The target is a bacterial ribosomal subunit interface protein, possibly one domain of it.

Target sequence: MQVQVNIDRSVQGGEKLTEFATSELETSLARFDGWVTRVEVHFTEETAAKGEDLRCAIEARPSGAQPVVVSHHASTAGEACVMAVKKLHKALDTRYSKAHDHKGADSIRHQDAGEPLDDVAEELTGEPLAK

Starting antibody Fv, with heavy (HC) and light (LC) chains each numbered sequentially: VH: EVQLVQSGAEVKKPGESLNISCKASGYTFTDYNIAWVRQLPGKGLEWMGIIELIKSVTRYSPSFQGQVTISADKSISTAYLQWRSLKASDSAVYYCARGGDSPFGLDLWGRGTLVTVSS VL: QSVLTQPPSVSGAPGQRVTISCAGSSSNVFDVFGVYWYQQLPGTAPKLLIYGNNKRPSGVPDRFSGSKSGTSASLAITGLQAEDEADYYCQSAGFDPGITQVFGTGTKVTVL

Computed backbone of the complex, before any changes:
């Protein structure tokens, strides 16, 4: 997946913000790698209510589908980015599930090598550091 | 109601293992982060690490890397902090806290678990 | 690693204004996420007061306000009340290496 980050001149953070946003997208969207080929991120400063003047807009391009576009306003670029990525992840997850599930839930129960439905796989997300 | 409920106080000896828990209720557990924070007696707050449940990623403070394990069981909405071998210097209060809509701002806190390690 | 330095204590009479400084030792300490502030009342868990430099969560009185300038941040408490006697911590999301959070050294507020 290719990540392109564009930061308006008025937005603070420079290369550190670029590095953070790239890393955030690569880690958060890792399971869509190969399906999502390009992600474009834009940071802008816009006057908004309550001083949430930073906007992060993200366009993701899944293979063979229309782009997914999300955005979020926050008081910092990092918060705007994290929240926009959360929105993107949920939107891509929904679209991925629809593209993958054309038989219904009953067929999933016969595929142990498929998507793990038990929470043991979720517990492993805690990276066993004690090793 | 929205809360984090931590396991009760522990009295342990050096070298013993320990697992303390943090059970979430009243919100979608997997939508948020869970951080662990240590407070030594009479001292300030120390960030230990965080589990980011959407991303399936755990991150540690350099001071705690290799010293503890942070994990979660999503089926029961519970996060864990674990020691393989306790030291007397681990005597402290340990908080779990949720990263909210500002994802590293800890907007919901457990009441803390007092851990006492003495010979 | 980044260190967030706060004064050990500040004090004020009821109704007065107090400020608490939070100074970073690194040029990027408040980059990307800004500053967070927490109140810890005696014998209780911390509570989030400020996020994103100057935003208050629901239920936090507007007499608490935050600001940031470069590597320095400030929490102001106006109309100081007896229940404001607590420890206060700033926090940043450190960027190097990766995302690690750093708490300030803490400030005890005493109401005279």
């Amino acid at each position: 997946m290719q990540v392109q980050v564009n930061i308006d001149r008025s937005v603070q953070g420079g290369e550190k913000l670029t590095e953070f946003a790239t890393s955030e997208l690569e880690t958060s969207l890792a399971r869509f790698d190969g399906w999502v080929t390009r992600v474009e991120v834009h940071f802008t400063e816009e006057t908004a209510a309550k001083g949430e003047d930073l906007r992060c807009a993200i366009e993701a391009r899944p293979s063979g589908a229309q782009p997914v576009v999300v955005s979020h306003h926050a008081s910092t670029a990092g918060e705007a980015c994290v929240m926009a990525v959360k929105k993107l992840h949920k939107a891509l997850d929904t679209r991925y599930s629809k593209a993958h599930d054309h038989k219904g839930a009953d067929s999933i129960r016969h595929q142990d090598a498929g998507e793990p439905l038990d929470d043991v796989a979720e517990e492993l997300t805690g990276e066993p550091l004690a090793k | 109601e929205v809360q984090l409920v931590q396991s009760g106080a522990e009295v342990k000896k050096p070298g013993e293992s320990l697992n303390i828990s943090c059970k979430a209720s009243g919100y979608t557990f997997t939508d948020y982060n869970i951080a662990w924070v240590r407070q030594l007696p009479g001292k300030g707050l120390e960030w230990m690490g965080i589990i980011e449940l959407i991303k399936s990623v755990t991150r540690y403070s350099p001071s705690f890397q290799g010293q503890v394990t942070i994990s979660a069981d999503k089926s029961i909405s519970t996060a864990y902090l674990q020691w393989r071998s306790l030291k007397a210097s681990d005597s402290a209060v340990y908080y779990c806290a949720r990263g909210g809509d500002s994802p590293f701002g800890l907007d919901l806190w457990g009441r803390g678990t007092l851990v006492t390690v003495s010979s | 690693q980044s260190v967030l330095t706060q004064p050990p204590s500040v004090s004020g009479a009821p109704g007065q204004r107090v400020t608490i400084s939070c100074a970073g030792s690194s040029s990027n300490v408040f980059d990307v996420f800004g500053v967070y502030w927490y109140q810890q009342l005696p014998g209780t868990a911390p509570k989030l007061l400020i996020y994103g430099n100057n935003k208050r969560p629901s239920g936090v009185p507007d007499r608490f306000s935050g600001s940031k300038s470069g590597t320095s941040a400030s929490l102001a408490i106006t109309g100081l009340q007896a229940e404001d006697e607590a420890d206060y911590y700033c926090q940043s999301a450190g960027f190097d290496p990766g995302i690690t959070q750093v708490f300030g050294t803490g400030t005890k507020v005493t109401v005279l």

All structures and outcomes here are computational predictions, and none comes from an assay.

## Candidate 1

If we introduce HC Ile51Pro and HC Gly100Ser together, predicted binding holds steady. Neither position, in CDR-H2 and CDR-H3 respectively, keeps a stable target contact before or after. The pose shifts, HC Arg59 gains a salt bridge to target Glu24, and HC Glu52 no longer sits near that like charge. These apparently helpful adjustments bring no net gain, and the starting design remains the baseline.

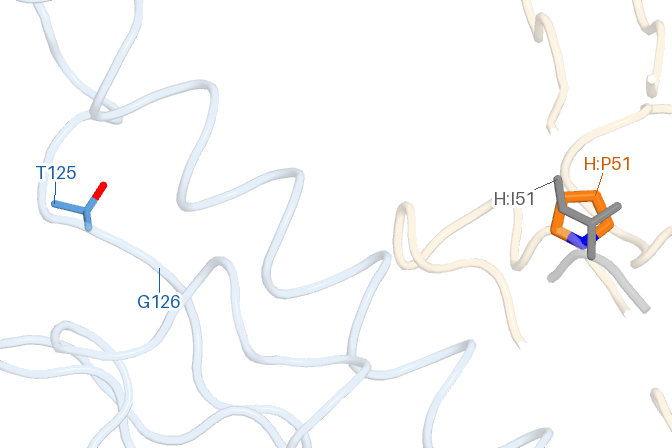
HC Ile51Pro near target Thr125 and Gly126, with the old side chain gray, the new one orange and target residues blue. Dashes in these pictures mark polar contacts in a single prediction; only those that persist from model to model count as bonds in the text.

## Candidate 2

Taken on its own, LC Phe33His appears to disfavor binding in the prediction. This CDR-L1 phenylalanine lies against target Phe20, Gly78 and Val82, spanning helical surfaces far apart in sequence. Histidine retains only Phe20. Its smaller, more polar ring probably covers this nonpolar patch less well, and phenylalanine stays.

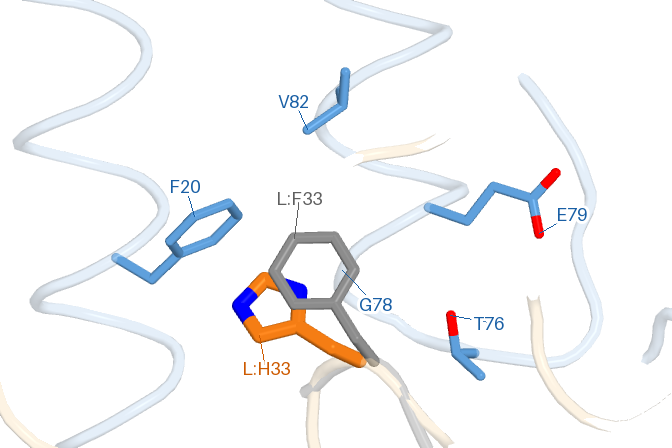
LC Phe33His with target Phe20, Gly78 and Val82.

## Candidate 3

It seems that LC Phe33Pro, placed in the baseline, is highly unfavorable to predicted binding. The complex can no longer be modelled with confidence, so the new contacts are unknown. Proline removes the aromatic ring and constrains the backbone, and either could matter. With the histidine result, this suggests that the patch needs a large hydrophobic side chain. We keep phenylalanine.

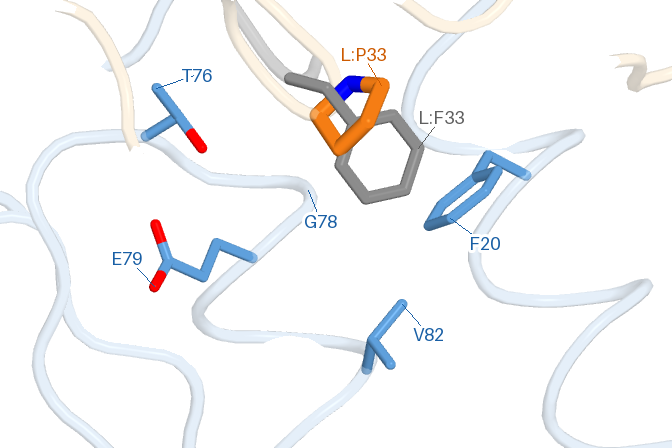
LC Phe33Pro with target Phe20, Gly78 and Val82.

## Candidate 4

If we introduce HC Asp31Glu, we expect binding to stay about level. The CDR-H1 aspartate forms a salt bridge with target Lys90. Glutamate preserves the charge but loses that pairing, making a backbone hydrogen bond with target Lys86 instead. The exchange may be even, or the original bridge may be worth little. The baseline is unchanged.

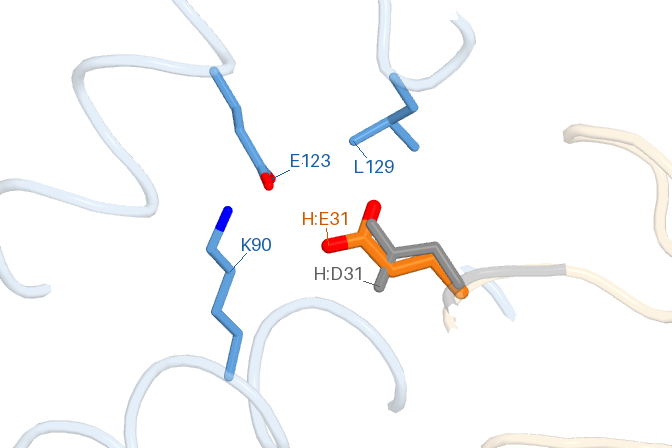
HC Asp31Glu near target Lys90, Glu123 and Leu129, with the old binder overlaid on the new pose.

## Candidate 5

By itself, HC Ser56Asn is predicted to be binding-neutral. Neither small polar residue makes a lasting target contact from this CDR-H2 position, so there is probably little to gain or lose. Serine stays.

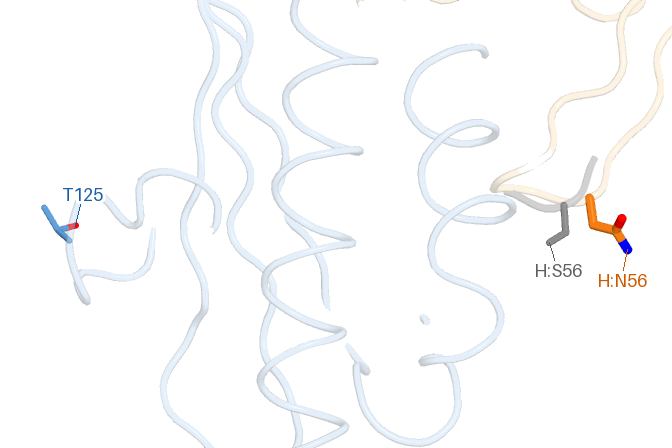
HC Ser56Asn near target Thr125.

## Candidate 6

It seems that LC Asp96Asn is inconsequential for modelled binding. Removing this CDR-L3 charge breaks the salt bridge to target Lys16. As the pose moves, HC Ile54 and HC Lys55 gain contacts around target His89 and Lys90, while LC Gly52 loses its backbone hydrogen bond to target Ser75. The bridge looks dispensable, though those gains may mask its loss. We retain the baseline.

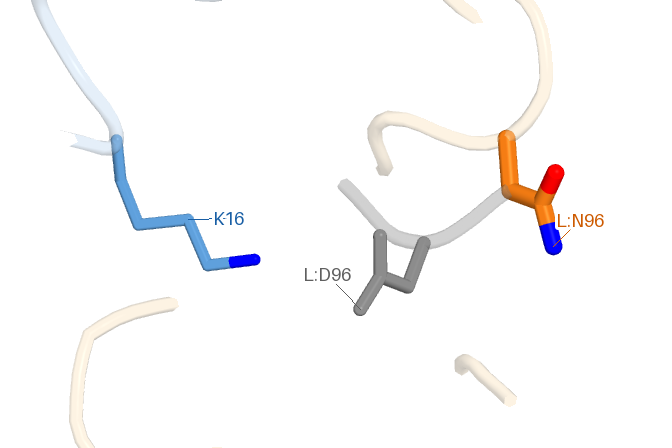
LC Asp96Asn with target Lys16.

## Candidate 7

With HC Asp31Ser, the prediction is for steady binding. The salt bridge to target Lys90 disappears, and serine only grazes target Lys86 in a shifted pose. As glutamate also gave up this bridge without penalty, it probably contributes little. Aspartate remains in the baseline.

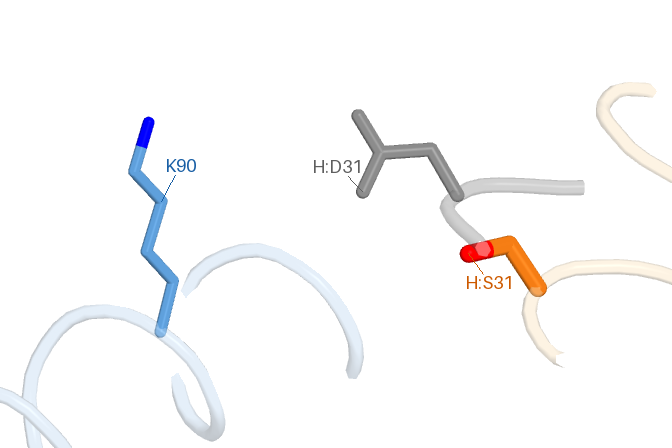
HC Asp31Ser with target Lys90.

## Candidate 8

Taken alone, HC Arg59Ile appears neutral for computed binding. In the baseline, this CDR-H2 arginine merely brushes target Thr27. Isoleucine makes no persistent contact, and although the pose moves, there seems little to lose here. The change is not kept.

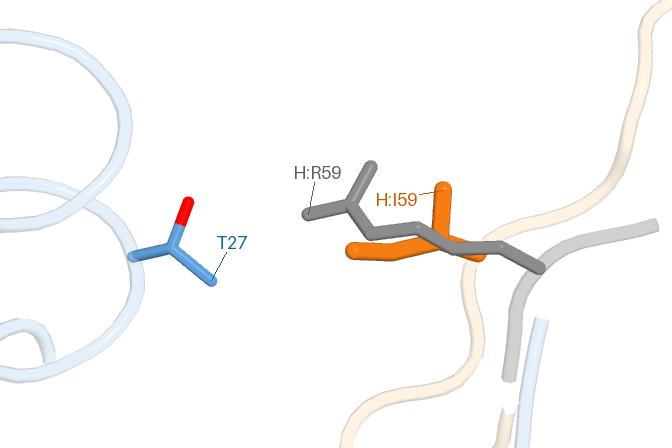
HC Arg59Ile with target Thr27.

## Candidate 9

Placed in the baseline, HC Pro103Ser seems to make little difference to predicted binding. The CDR-H3 proline rests on target Val82, whereas serine only skims target Glu79 after a shift in pose. Giving up a nonpolar contact might be expected to cost something, and the contacts do not explain why it does not. Proline stays.

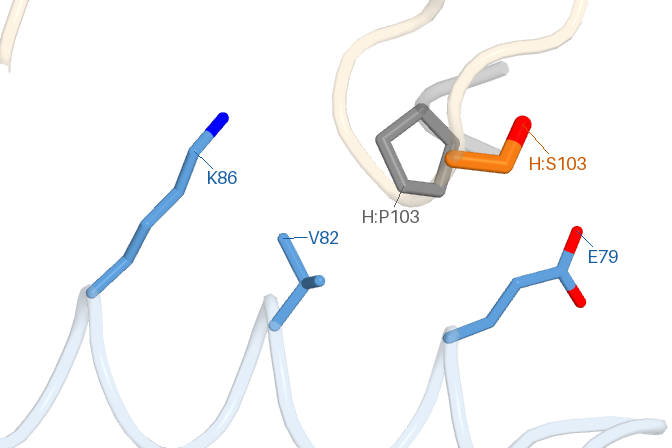
HC Pro103Ser with target Glu79, Val82 and Lys86.

## Candidate 10

If we introduce HC Arg59Gln, modelled binding is essentially unchanged. The faint contact with target Thr27 goes, while HC Lys55 now leans on that threonine and LC Lys55 forms a salt bridge with target Glu52. Like isoleucine, glutamine suggests that position 59 does little in the starting design, which remains the baseline.

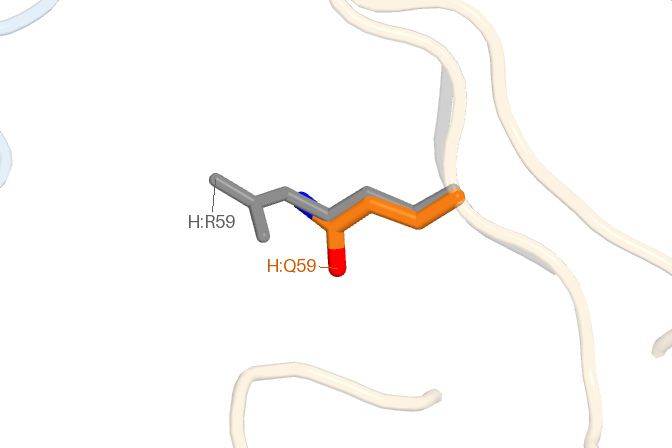
HC Arg59Gln, with the old binder overlaid on the new pose and no target residue close enough to show.

## Candidate 11

Taken together, HC Asp101Asn and HC Ser102Arg are predicted to disfavor binding. The original CDR-H3 residues only lightly touch target Met83 and Glu79, respectively. Now asparagine meets target Leu129 and arginine forms a salt bridge with target Glu24.

In the altered pose, HC Lys55 loses its own bridge to Glu24 and HC Ile54 leaves target Lys86. The new contacts may come at the expense of the CDR-H2 fit, but we cannot separate the two changes. Neither is kept.

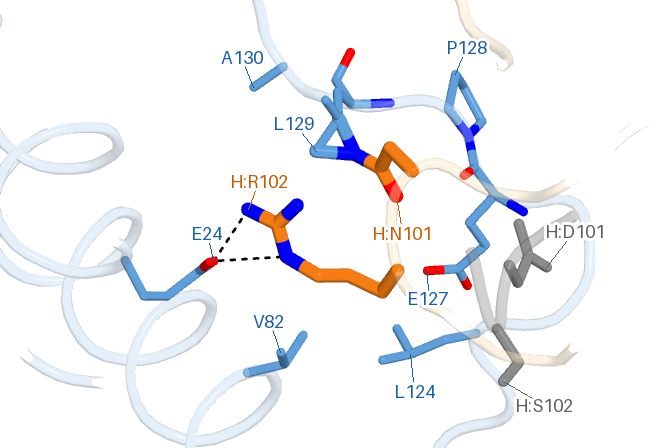
HC Asp101Asn and HC Ser102Arg near target Glu24, Val82 and Leu129, with the old binder overlaid on the new pose.

## Candidate 12

It seems that HC Lys55Ile, placed in the baseline, is favorable to predicted binding. The CDR-H2 lysine pairs with target Glu24 and lies against target Ser28. Isoleucine gives up the salt bridge, keeps Ser28 and adds target His89.

The pose adjusts so that HC Arg59 takes over the Glu24 bridge, HC Asn33 hydrogen-bonds to target Lys86, and HC Ile54 reaches target Lys90, though LC Gly52 loses its bond to target Ser75. A compact hydrophobic residue plausibly fits these helical surfaces better, with the charge pairing supplied from elsewhere. This becomes the baseline.

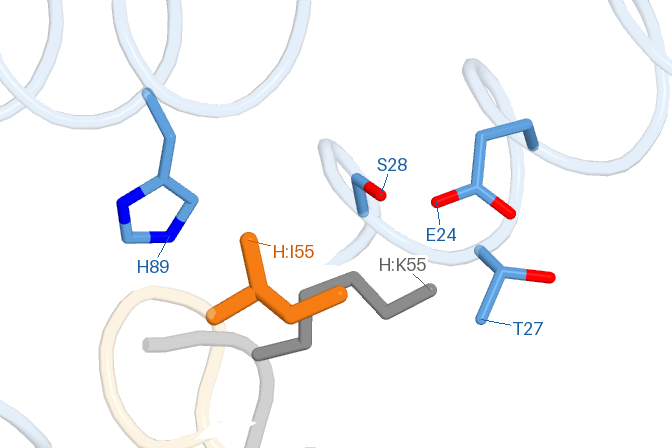
HC Lys55Ile with target Glu24, Ser28 and His89.

## Candidate 13

If we introduce HC Ile51Tyr, we expect steady binding. Position 51 again has no stable target contact before or after. Movement of the pose adds packing from HC Phe104 and LC Phe95, but costs the bond from HC Asn33 to target Lys86 and some CDR-L1 packing. These may cancel out, and isoleucine stays.

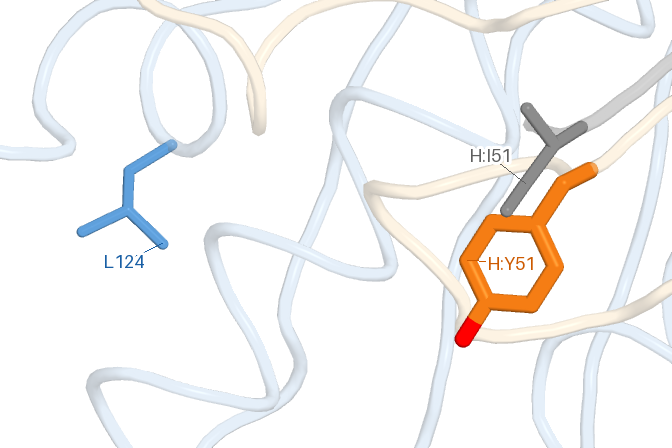
HC Ile51Tyr near target Leu124.

## Candidate 14

As a pair, HC Asp31Ser and HC Ile54Asp appear to favor binding in the model. Position 31 loses its salt bridge to target Lys90. At position 54, isoleucine lay against target Lys86 and Lys90; aspartate keeps the Lys86 packing and adds a salt bridge to it. In the new pose, HC Glu52 also pairs with Lys86, while CDR-L1 loses some packing.

An acid beside these lysines is a plausible source of the gain, since HC Asp31Ser alone was neutral. That was on an earlier baseline, however, and HC Ile54Asp is never tested alone. Both changes enter the baseline.

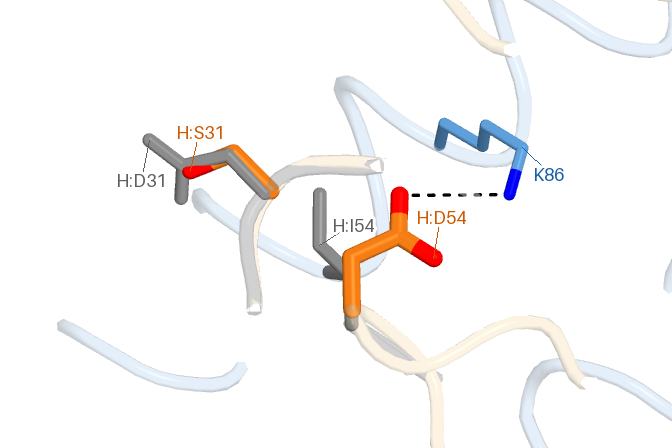
HC Asp31Ser and HC Ile54Asp with target Lys86, with the old binder overlaid on the new pose.

## Candidate 15

It seems that HC Glu52Tyr is favorable to computed binding. The CDR-H2 glutamate pairs with target Lys86 but also sits close to the like charge of target Glu24. Tyrosine hydrogen-bonds to Glu24 and lies along Lys86, probably replacing repulsion with a polar bond while still covering the lysine.

As the pose shifts, HC Asp54 adds a salt bridge to target Lys90, and HC Ile55 trades target Ser28 for Lys86. Some contacts from HC Phe104 and LC Val32 are lost. Tyrosine joins the baseline.

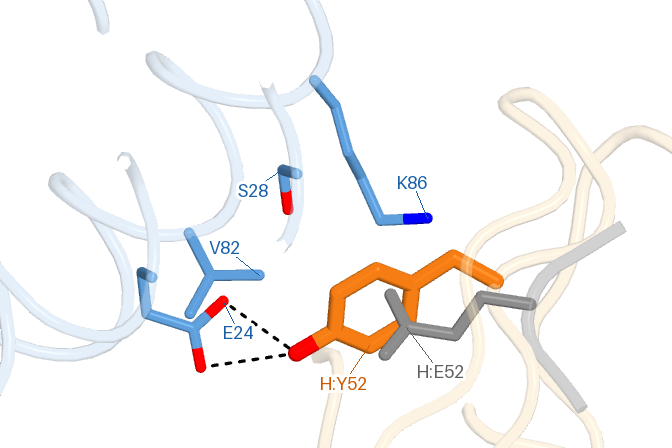
HC Glu52Tyr with target Glu24, Ser28 and Lys86.

## Candidate 16

If we introduce HC Ile55Tyr, the prediction is looser binding. Isoleucine nestles against target Lys86, His89 and Lys90; tyrosine keeps His89 but otherwise turns to target Ser28. The pose moves, and HC Tyr52 loses its contacts with target Glu24 and Lys86, despite gains for HC Phe104 and LC Val32. The ring may be too bulky to let its neighbors settle. We keep isoleucine.

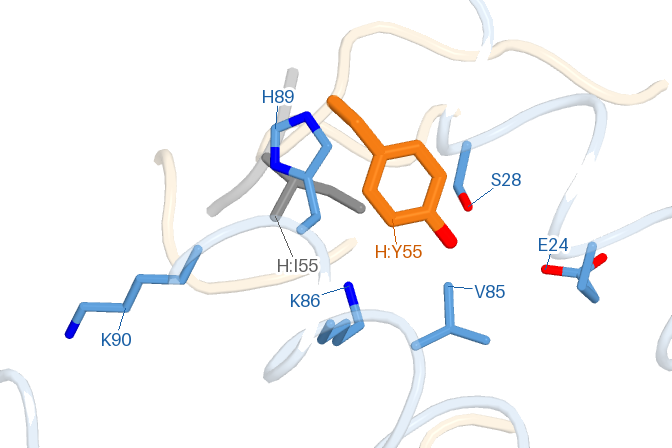
HC Ile55Tyr with target Ser28, Lys86, His89 and Lys90.

## Candidate 17

Taken on its own, HC Tyr52Leu is predicted to disfavor binding strongly. Leucine holds neither the hydrogen bond to target Glu24 nor the packing on target Lys86. In the shifted pose, HC Asp54 also loses packing on Lys86 and its contacts with target Lys90. Hydrophobicity alone seems insufficient: tyrosine's reach and hydroxyl probably help seat the whole loop. The baseline stands.

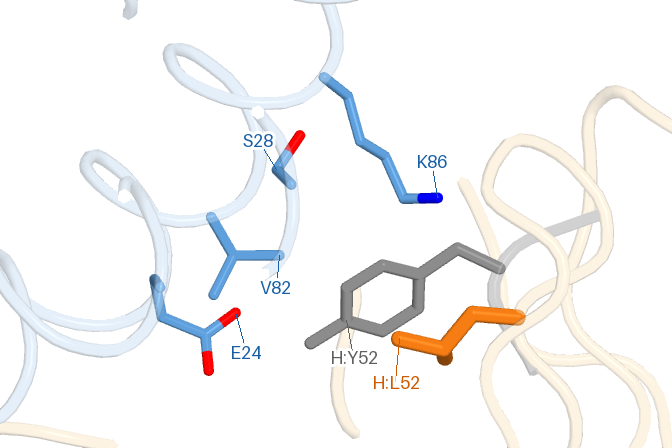
HC Tyr52Leu with target Glu24, Ser28 and Lys86.

## What the target wants

The best design is candidate 15, carrying HC Asp31Ser, HC Glu52Tyr, HC Ile54Asp and HC Lys55Ile. Its interface is confidently modelled, and its predicted binding is far better than that of the start.

Final sequence: VH: EVQLVQSGAEVKKPGESLNISCKASGYTFTSYNIAWVRQLPGKGLEWMGIIYLDISVTRYSPSFQGQVTISADKSISTAYLQWRSLKASDSAVYYCARGGDSPFGLDLWGRGTLVTVSS VL: QSVLTQPPSVSGAPGQRVTISCAGSSSNVFDVFGVYWYQQLPGTAPKLLIYGNNKRPSGVPDRFSGSKSGTSASLAITGLQAEDEADYYCQSAGFDPGITQVFGTGTKVTVL

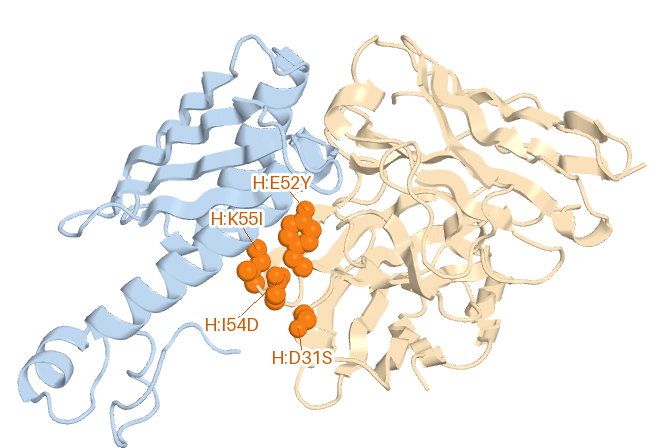
The final complex, with the target pale blue, the binder pale orange and side chains that differ from the start as orange spheres.

The predictions favor a large nonpolar ring at LC position 33, on the patch around target Phe20 and Gly78. LC Val32, LC Phe95, LC Ile99 and HC Phe104 add surrounding packing, though none is varied here.

In CDR-H2, they favor tyrosine at HC position 52, linking target Glu24 and Lys86, and a compact hydrophobic residue at HC position 55, beside target His89. An acid at HC position 54 appears to suit target Lys86 and Lys90, although its evidence comes from a paired change. HC Arg59 ends up engaging target Ser23, Glu24 and Thr27, so its early tolerance of substitution may no longer hold.

The predictions argue against histidine or proline at LC position 33, leucine or glutamate at HC position 52, lysine or tyrosine at HC position 55, and HC Asp101Asn combined with HC Ser102Arg. Salt bridges alone are a poor guide: those from HC Asp31 and LC Asp96 appear expendable, and the favored designs combine charge pairing with close packing against the target's helices.